Substitutions in a minibinder against an RHS repeat protein

Target sequence, from an RHS repeat protein of Pseudomonadota: FADALGNKTAYEYKTGQLAKVSHPDKTEERFDYDAEGRLLTHSDGLDRCTTWSYTAAGLLAERIDANEHTLRYRWDKLGRLIGLENENESKATFFYDPVGRLLQETGFDGLVTRYQ

Starting minibinder, 78 residues: SSERDREKFRELKAQLDELLEEAERGEISPEEAREKFAPIFLDLFKKFDPNSLGSIIAEAVMLQAQQRLNKIFARQEQ

This is the structural model for those sequences.
Amino acid sequence: FADALGNKTAYEYKTGQLAKVSHPDKTEERFDYDAEGRLLTHSDGLDRCTTWSYTAAGLLAERIDANEHTLRYRWDKLGRLIGLENENESKATFFYDPVGRLLQETGFDGLVTRYQ
Amino acid sequence: SSERDREKFRELKAQLDELLEEAERGEISPEEAREKFAPIFLDLFKKFDPNSLGSIIAEAVMLQAQQRLNKIFARQEQ
């Protein structure tokens, strides 16, 4: 799709994965992947870089944003997200019923949300 | 609010599940799937505070969907 001046967003792929986006204003975003095809880095049009790492099981382990703030993920044995820890050591938690429905979450601010 | 975040998350997941199902059934080409996936993927990076709980969860879902699409297309190219 083009803007009012005919400028278009362009997409470039490598090995079937989105590798570069060129915006109408000439800025570029870049994406890099590991050998398993998992996203490792994203650089936005202002050269702000975010990185991700993964557990041996292929689940997200950590994200480091452009300000060097870390986010850590915690998973249960079934691969469900049960916790997050941000750069301030604040935690978010998630609880599930035996069939995997989300019952409760606690946000980084301690706010509890319950589901039926 | 958290209700709006949950609704956005459900909608995102539904779109991704539908795309994954179409790809698994061979109903779209890899090119068509990439064209549908890219704007959804990019919207994730543009539309939310990266530190909000909703955006963090949506990002994790999106990254898992990307891995699944990559596997589907690798199978189809064999």
């Amino acid at each position: 799709f083009a803007d009012a001046l005919g400028n278009k967003t362009a997409y470039e792929y490598k090995t079937g994965q989105l590798a570069k986006v060129s915006h109408p204003d000439k800025t570029e975003e870049r994406f890099d992947y590991d050998a398993e095809g998992r996203l490792l880095t994203h650089s936005d049009g202002l050269d702000r870089c975010t990185t991700w790492s993964y557990t041996a099981a292929g689940l997200l382990a950590e994200r480091i944003d452009a300000n060097e703030h870390t986010l850590r993920y915690r998973w249960d044995k079934l691969g469900r997200l049960i916790g997050l820890e941000n750069e301030n050591e604040s935690k978010a938690t998630f609880f599930y019923d035996p069939v995997g429905r989300l019952l409760q979450e606690t946000g980084f601010d301690g706010l509890v949300t319950r589901y039926q | 609010s958290s209700e709006r975040d949950r609704e956005k998350f459900r909608e995102l997941k539904a779109q991704l599940d539908e795309l994954l199902e179409e790809a698994e059934r061979g109903e779209i080409s890899p090119e068509e799937a990439r064209e549908k996936f890219a704007p959804i993927f990019l919207d994730l990076f543009k539309k939310f505070d990266p530190n909000s709980l909703g955006s963090i969860i949506a990002e994790a879902v999106m990254l898992q969907a990307q891995q699944r699409l990559n596997k589907i297309f690798a199978r189809q190219e064999q």

The site is a broad surface of strands and adjoining loops, rich in aromatic residues and leucines. The binder lays its second and third helices across it, while the first reaches target Thr113 and Tyr115. All structures and outcomes here come from computation, and none from measurement. Each mutant is built on and compared with the template, the best design so far.

Q: What does Arg34Tyr do in the binder's second helix?

A: Predicted affinity is about the same. Tyrosine lies against target Tyr13 and Gly16 as arginine does, but a backbone hydrogen bond to Tyr13 disappears, as does the contact of binder Leu42 with target Tyr11. Neither seems essential.

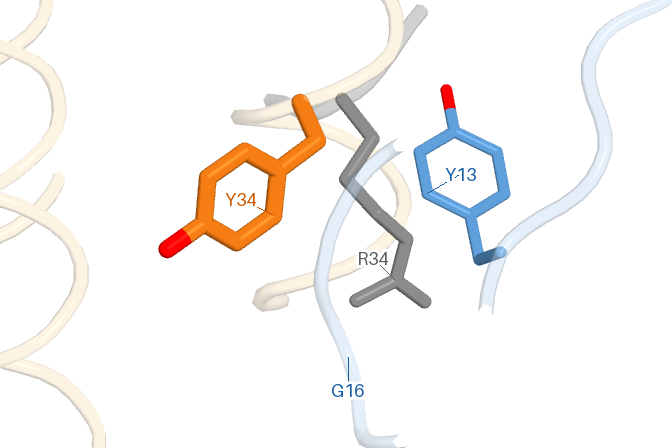
Arg34Tyr beside target Tyr13 and Gly16, with the old side chain in gray, the new one in orange and target residues in blue. In every panel, a dashed line is a polar contact in that particular model; a bond that most other predictions lack is treated as absent in the text.

Q: How does Leu63Tyr fare in the third helix?

A: It is predicted to destabilize the complex. Tyrosine keeps leucine's target partners, Leu39, Trp52 and Leu60, but its larger, polar-tipped ring may fit this hydrophobic patch less well. Binder Glu59 gains a hydrogen bond to target Tyr73, while binder Arg6 loses its bond to target Tyr115 and binder Gln67 leaves target Arg38.

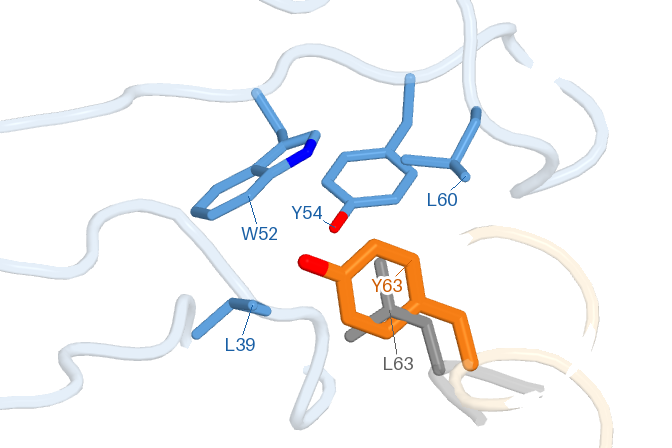
Leu63Tyr among target Leu39, Trp52, Tyr54 and Leu60.

Q: What happens with Pro50Glu and Leu53Ser together?

A: Predicted affinity decreases sharply. In the template, the binder's loop residue Pro50 grazes target Arg63, and binder Leu53 rests on target Phe94 and Glu105. The mutant cannot be placed reliably, so its contacts are unknown. Losing leucine's hydrophobic packing is a plausible cause, but the substitutions cannot be separated.

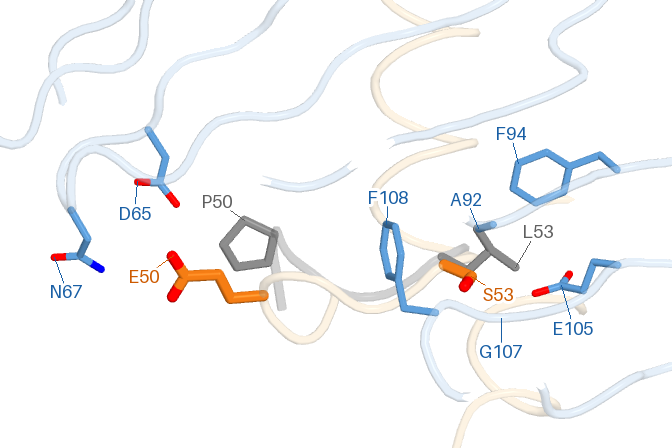
Leu53Ser and Pro50Glu, with target residues including Asp65, Phe94, Glu105 and Phe108.

Q: What about Pro50Lys alone?

A: The predicted effect is neutral. Lysine, like proline, only brushes target Arg63, which suggests that this binder loop does not depend on proline's rigidity.

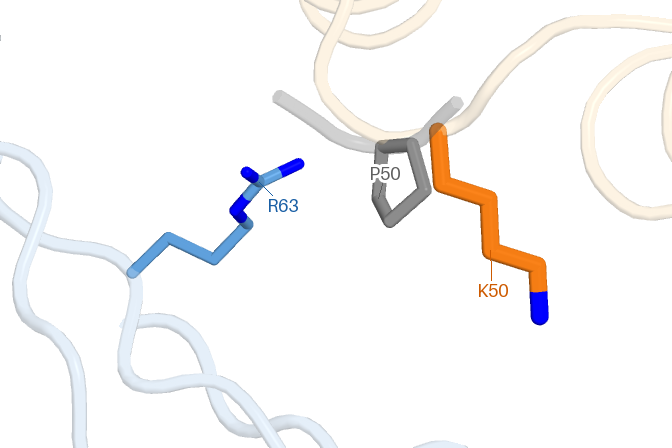
Pro50Lys near target Arg63.

Q: What follows from Leu63Trp?

A: The predicted effect is negative. Tryptophan gives up leucine's place on target Leu39, Trp52 and Leu60 and meets Arg38 and Tyr54 instead, probably because it is too bulky. Binder Glu59 also stops packing against target Trp52. New polar contacts, including a salt bridge from binder Lys46 to target Glu29, apparently do not compensate.

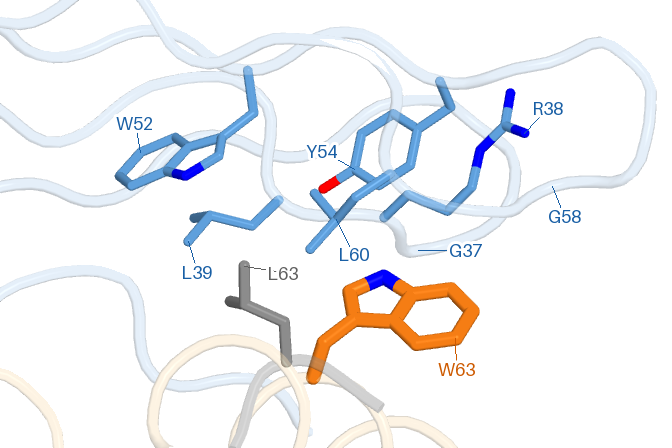
Leu63Trp with target Arg38, Leu39, Trp52, Tyr54 and Leu60.

Q: How does Arg34Leu compare with the template?

A: It leaves predicted affinity essentially unchanged. Leucine still touches target Tyr13, without the backbone hydrogen bond or the contact with target Gly16. Charged, aromatic and aliphatic side chains all seem acceptable here.

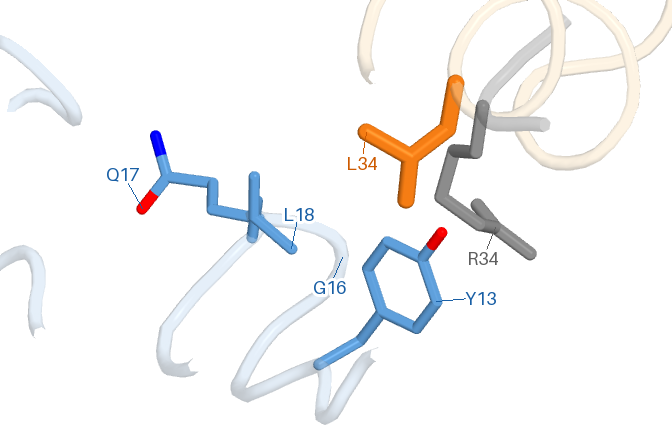
Arg34Leu beside target Tyr13, Gly16, Gln17 and Leu18.

Q: What does the charge reversal Arg68Glu do?

A: It is predicted neither to stabilize nor to destabilize the complex. Neither residue at this third-helix position makes lasting contact with the target, which probably explains the indifference to charge.

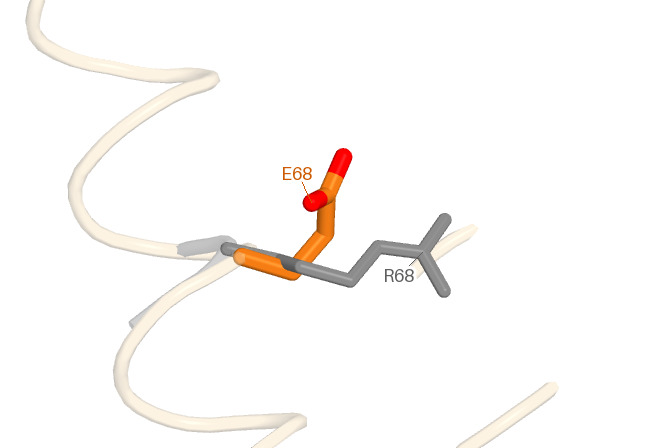
Arg68Glu, with no target residue near enough to draw.

Q: What is the effect of Ala60Trp in the third helix?

A: Predicted affinity decreases. Alanine scarcely reaches target Leu60, whereas tryptophan packs against target Trp75, and binder Phe41 gains target Leu18. However, binder Leu63 loses target Trp52, so the large ring may disturb packing worth more than it adds.

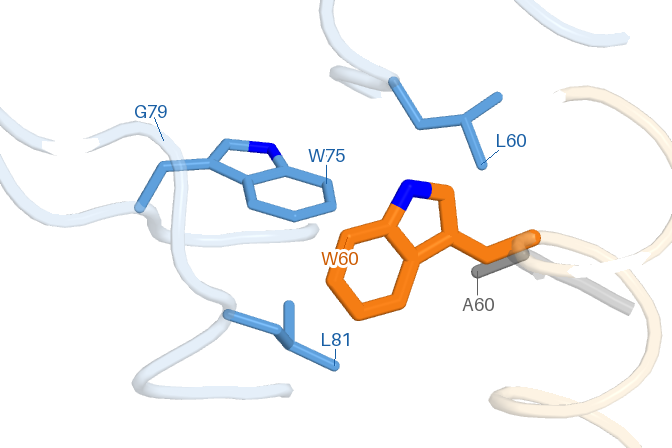
Ala60Trp among target Leu60, Trp75, Gly79 and Leu81.

Q: How do Phe41Ile and Leu53Met fare as a pair?

A: Together they are predicted to destabilize the complex. In the second helix, isoleucine retains the contact with target Phe31. Methionine keeps target Phe94 and trades Glu105 for Leu84, Ala92 and Phe108, while binder Arg6 loses its hydrogen bond to target Tyr115. These contacts do not clearly explain the decline or assign it to either substitution.

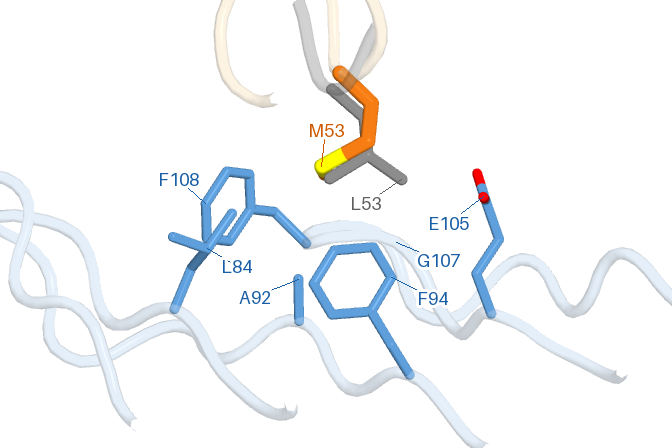
Leu53Met with target Leu84, Ala92, Phe94, Glu105 and Phe108.

Q: What comes of Glu35Ile in the second helix?

A: Predicted affinity holds steady. Both side chains only skim target Tyr13, so the added hydrophobic surface seems to have little to cover.

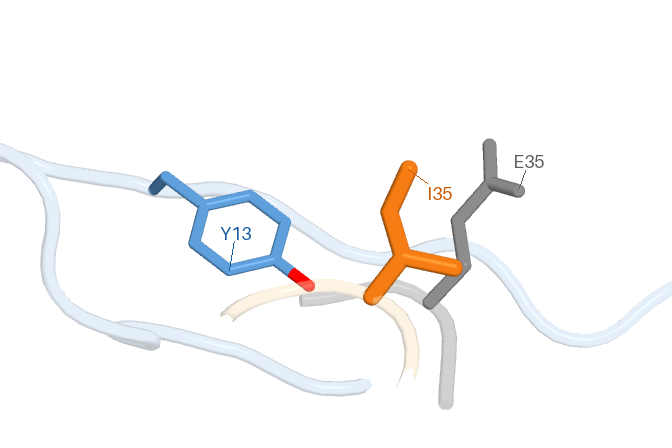
Glu35Ile near target Tyr13.

Q: What happens when Phe45Leu accompanies Pro50Gly?

A: The predicted effect is negligible, and the starting design remains the template. Leucine preserves the second helix's packing against target Phe31 and His42, suggesting that a ring is unnecessary there. Glycine gives up only proline's marginal contact with target Arg63.

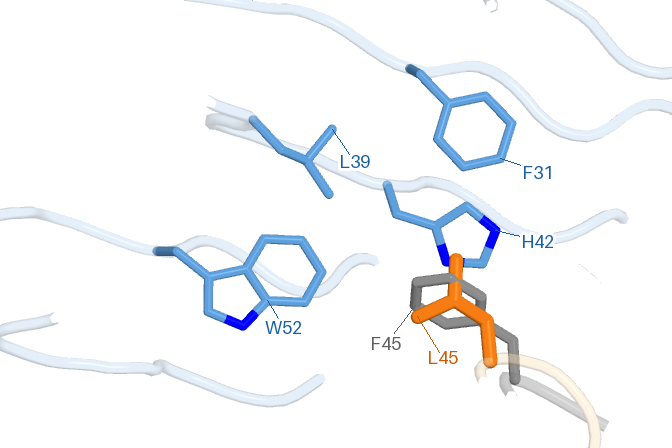
Phe45Leu among target Phe31, Leu39, His42 and Trp52.

Q: What does Ile57Arg do in the third helix?

A: It is predicted to stabilize the complex, and this mutant becomes the template. Arginine keeps isoleucine's contact with target Phe94 and also reaches Leu102, plausibly because its long chain can pack while its charge stays exposed. Binder Arg6 shifts its hydrogen bond from target Tyr115 to the Leu102 backbone. Binder Ser2 and Phe41 gain packing against target Tyr115 and Leu18 respectively, so part of the benefit may be indirect.

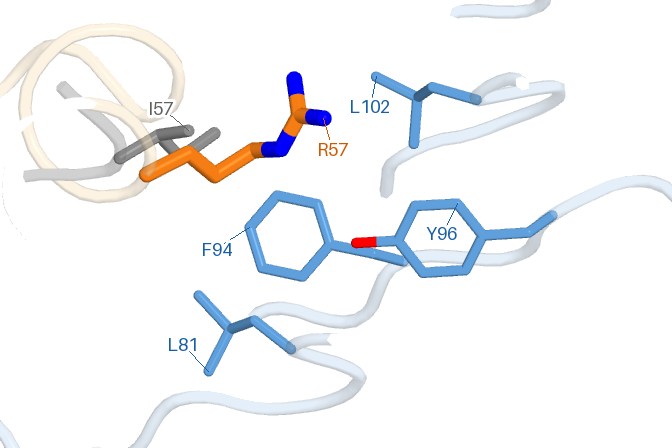
Ile57Arg with target Leu81, Phe94, Tyr96 and Leu102.

Q: How does Asn70Phe fare farther along that helix?

A: Predicted affinity increases, and Asn70Phe joins Ile57Arg in the template. Asparagine's hydrogen bond to the backbone of target Gly37 gives way to packing against Gln17, Glu36 and Gly37. A flat ring may suit the backbone that glycine leaves accessible. Binder Gln67 moves its hydrogen bond from the backbone of target Gly58 to that of Glu36. Binder Leu53 and Ile56 gain target Ala92 and Phe108 respectively, although binder Gln64 leaves target Trp75.

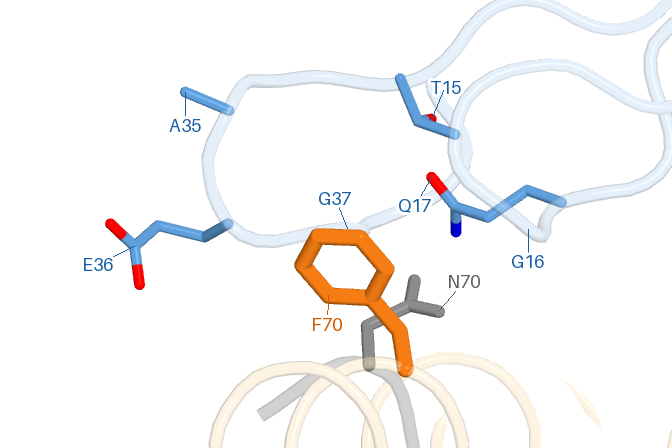
Asn70Phe beside target Gln17, Ala35, Glu36 and Gly37.

Q: What follows from Glu59Pro?

A: The predicted effect is strongly negative. Glutamate lies against target Trp52 and Arg63, forming a hydrogen bond with the first and a salt bridge with the second. Proline makes neither bond and has only glancing contact with target Trp52, Leu60 and Tyr73. The binder shifts, and its Arg6 loses contact with target Leu102 and Tyr115. Proline lacks a backbone amide hydrogen, so it may also distort the third helix.

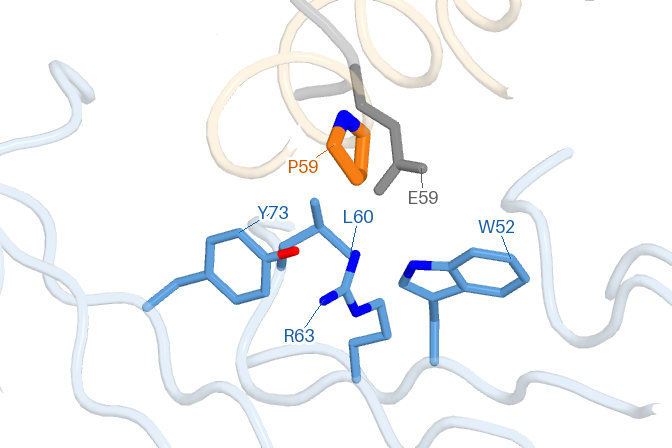
Glu59Pro with target Trp52, Leu60, Arg63 and Tyr73.

Q: What is the effect of Ser2His in the first helix?

A: Predicted affinity stays about level, and the template is kept. Serine hardly meets target Tyr115 in this template, whereas histidine rests against Thr113 and Tyr115 and hydrogen bonds to target Glu105. Binder Ala38 also gains target Tyr11. The contacts do not explain why no benefit follows.

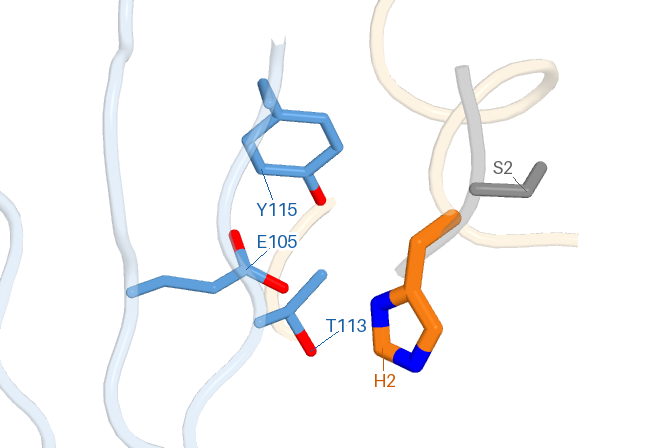
Ser2His near target Glu105, Thr113 and Tyr115.

Q: And Ser2Asp at the same position?

A: This substitution is predicted to destabilize the complex. It replaces serine's faint contact with target Tyr115 with a negative charge close to target Glu105. Repulsion would fit the tolerance of both serine and histidine. Other contacts rearrange too: binder Arg6 switches its hydrogen bond back to target Tyr115, and binder Phe45 and Phe48 lose target Leu39 and Arg63 respectively.

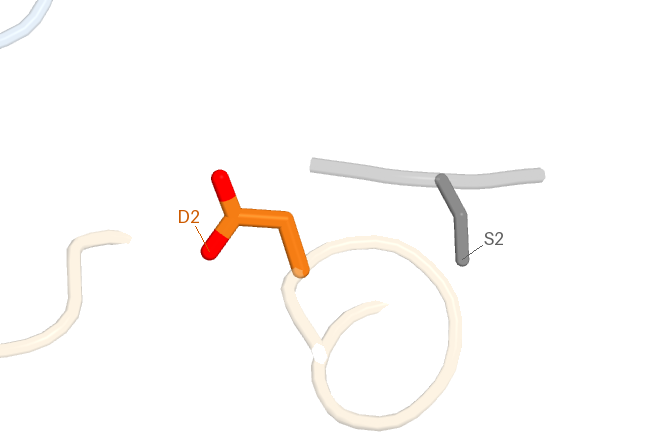
Ser2Asp with the old binder laid onto the new pose, and no target residue near enough to draw.

Q: How do Phe45Leu and Gln66Gly fare together?

A: The predicted effect is positive, and both enter the template. Leucine keeps target Phe31, His42 and Trp52 but releases Leu39, which binder Phe41 picks up. In the third helix, glycine gives up glutamine's packing against target Tyr33 and its hydrogen bond to the target Gly37 backbone, and merely grazes target Gln17. Smaller residues may let the helices settle better. The earlier neutral pairing of Phe45Leu hints at a role for Gln66Gly, but both partner and template differ, so the credit belongs to the pair.

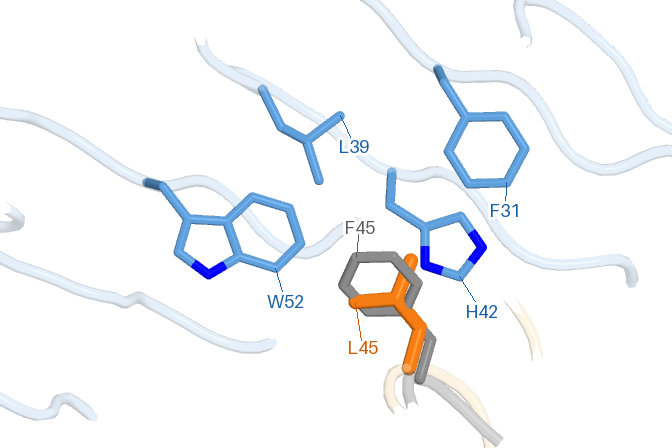
Phe45Leu with target Phe31, Leu39, His42 and Trp52.

Q: Which design is best overall?

A: It carries Phe45Leu, Ile57Arg, Gln66Gly and Asn70Phe. Its predicted affinity is far above that of the starting design, and its interface is modelled with confidence.

Final sequence: SSERDREKFRELKAQLDELLEEAERGEISPEEAREKFAPIFLDLLKKFDPNSLGSIRAEAVMLQAGQRLFKIFARQEQ

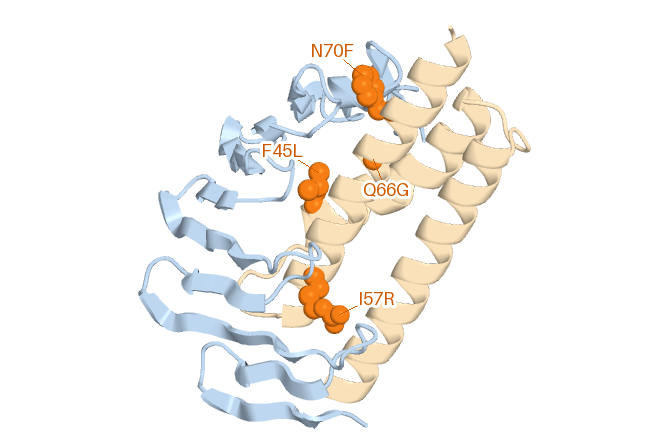
The final complex, with the target in pale blue, the binder in pale orange and side chains that differ from the start as orange spheres.

Q: What does this target want from a binder?

A: The predictions favor well-fitted hydrophobic side chains across the strands. Binder Phe41, Leu42 and Leu45 cover the region around target Phe31, binder Phe48 meets target Arg63 and Leu71, and binder Leu53 and Ile56 cover target Leu84, Phe94 and Phe108. At binder position 63, leucine suits target Leu39, Trp52 and Leu60 better than either aromatic tried.

They also favor glutamate at binder position 59, bonded to target Trp52 and Arg63, arginine at 57 against target Phe94, and phenylalanine at 70 over target Glu36 and Gly37. Binder Gln67 and Lys71 add polar contacts to that target loop, and glycine at binder position 66 is favored in combination with leucine at 45.

Binder positions 34, 35 and 68 tolerate the substitutions tried, and 50 accepts lysine. The predictions argue against bulky rings at 60 and 63, proline at 59, an acidic side chain at 2 near target Glu105, and both paired substitutions that replace binder Leu53.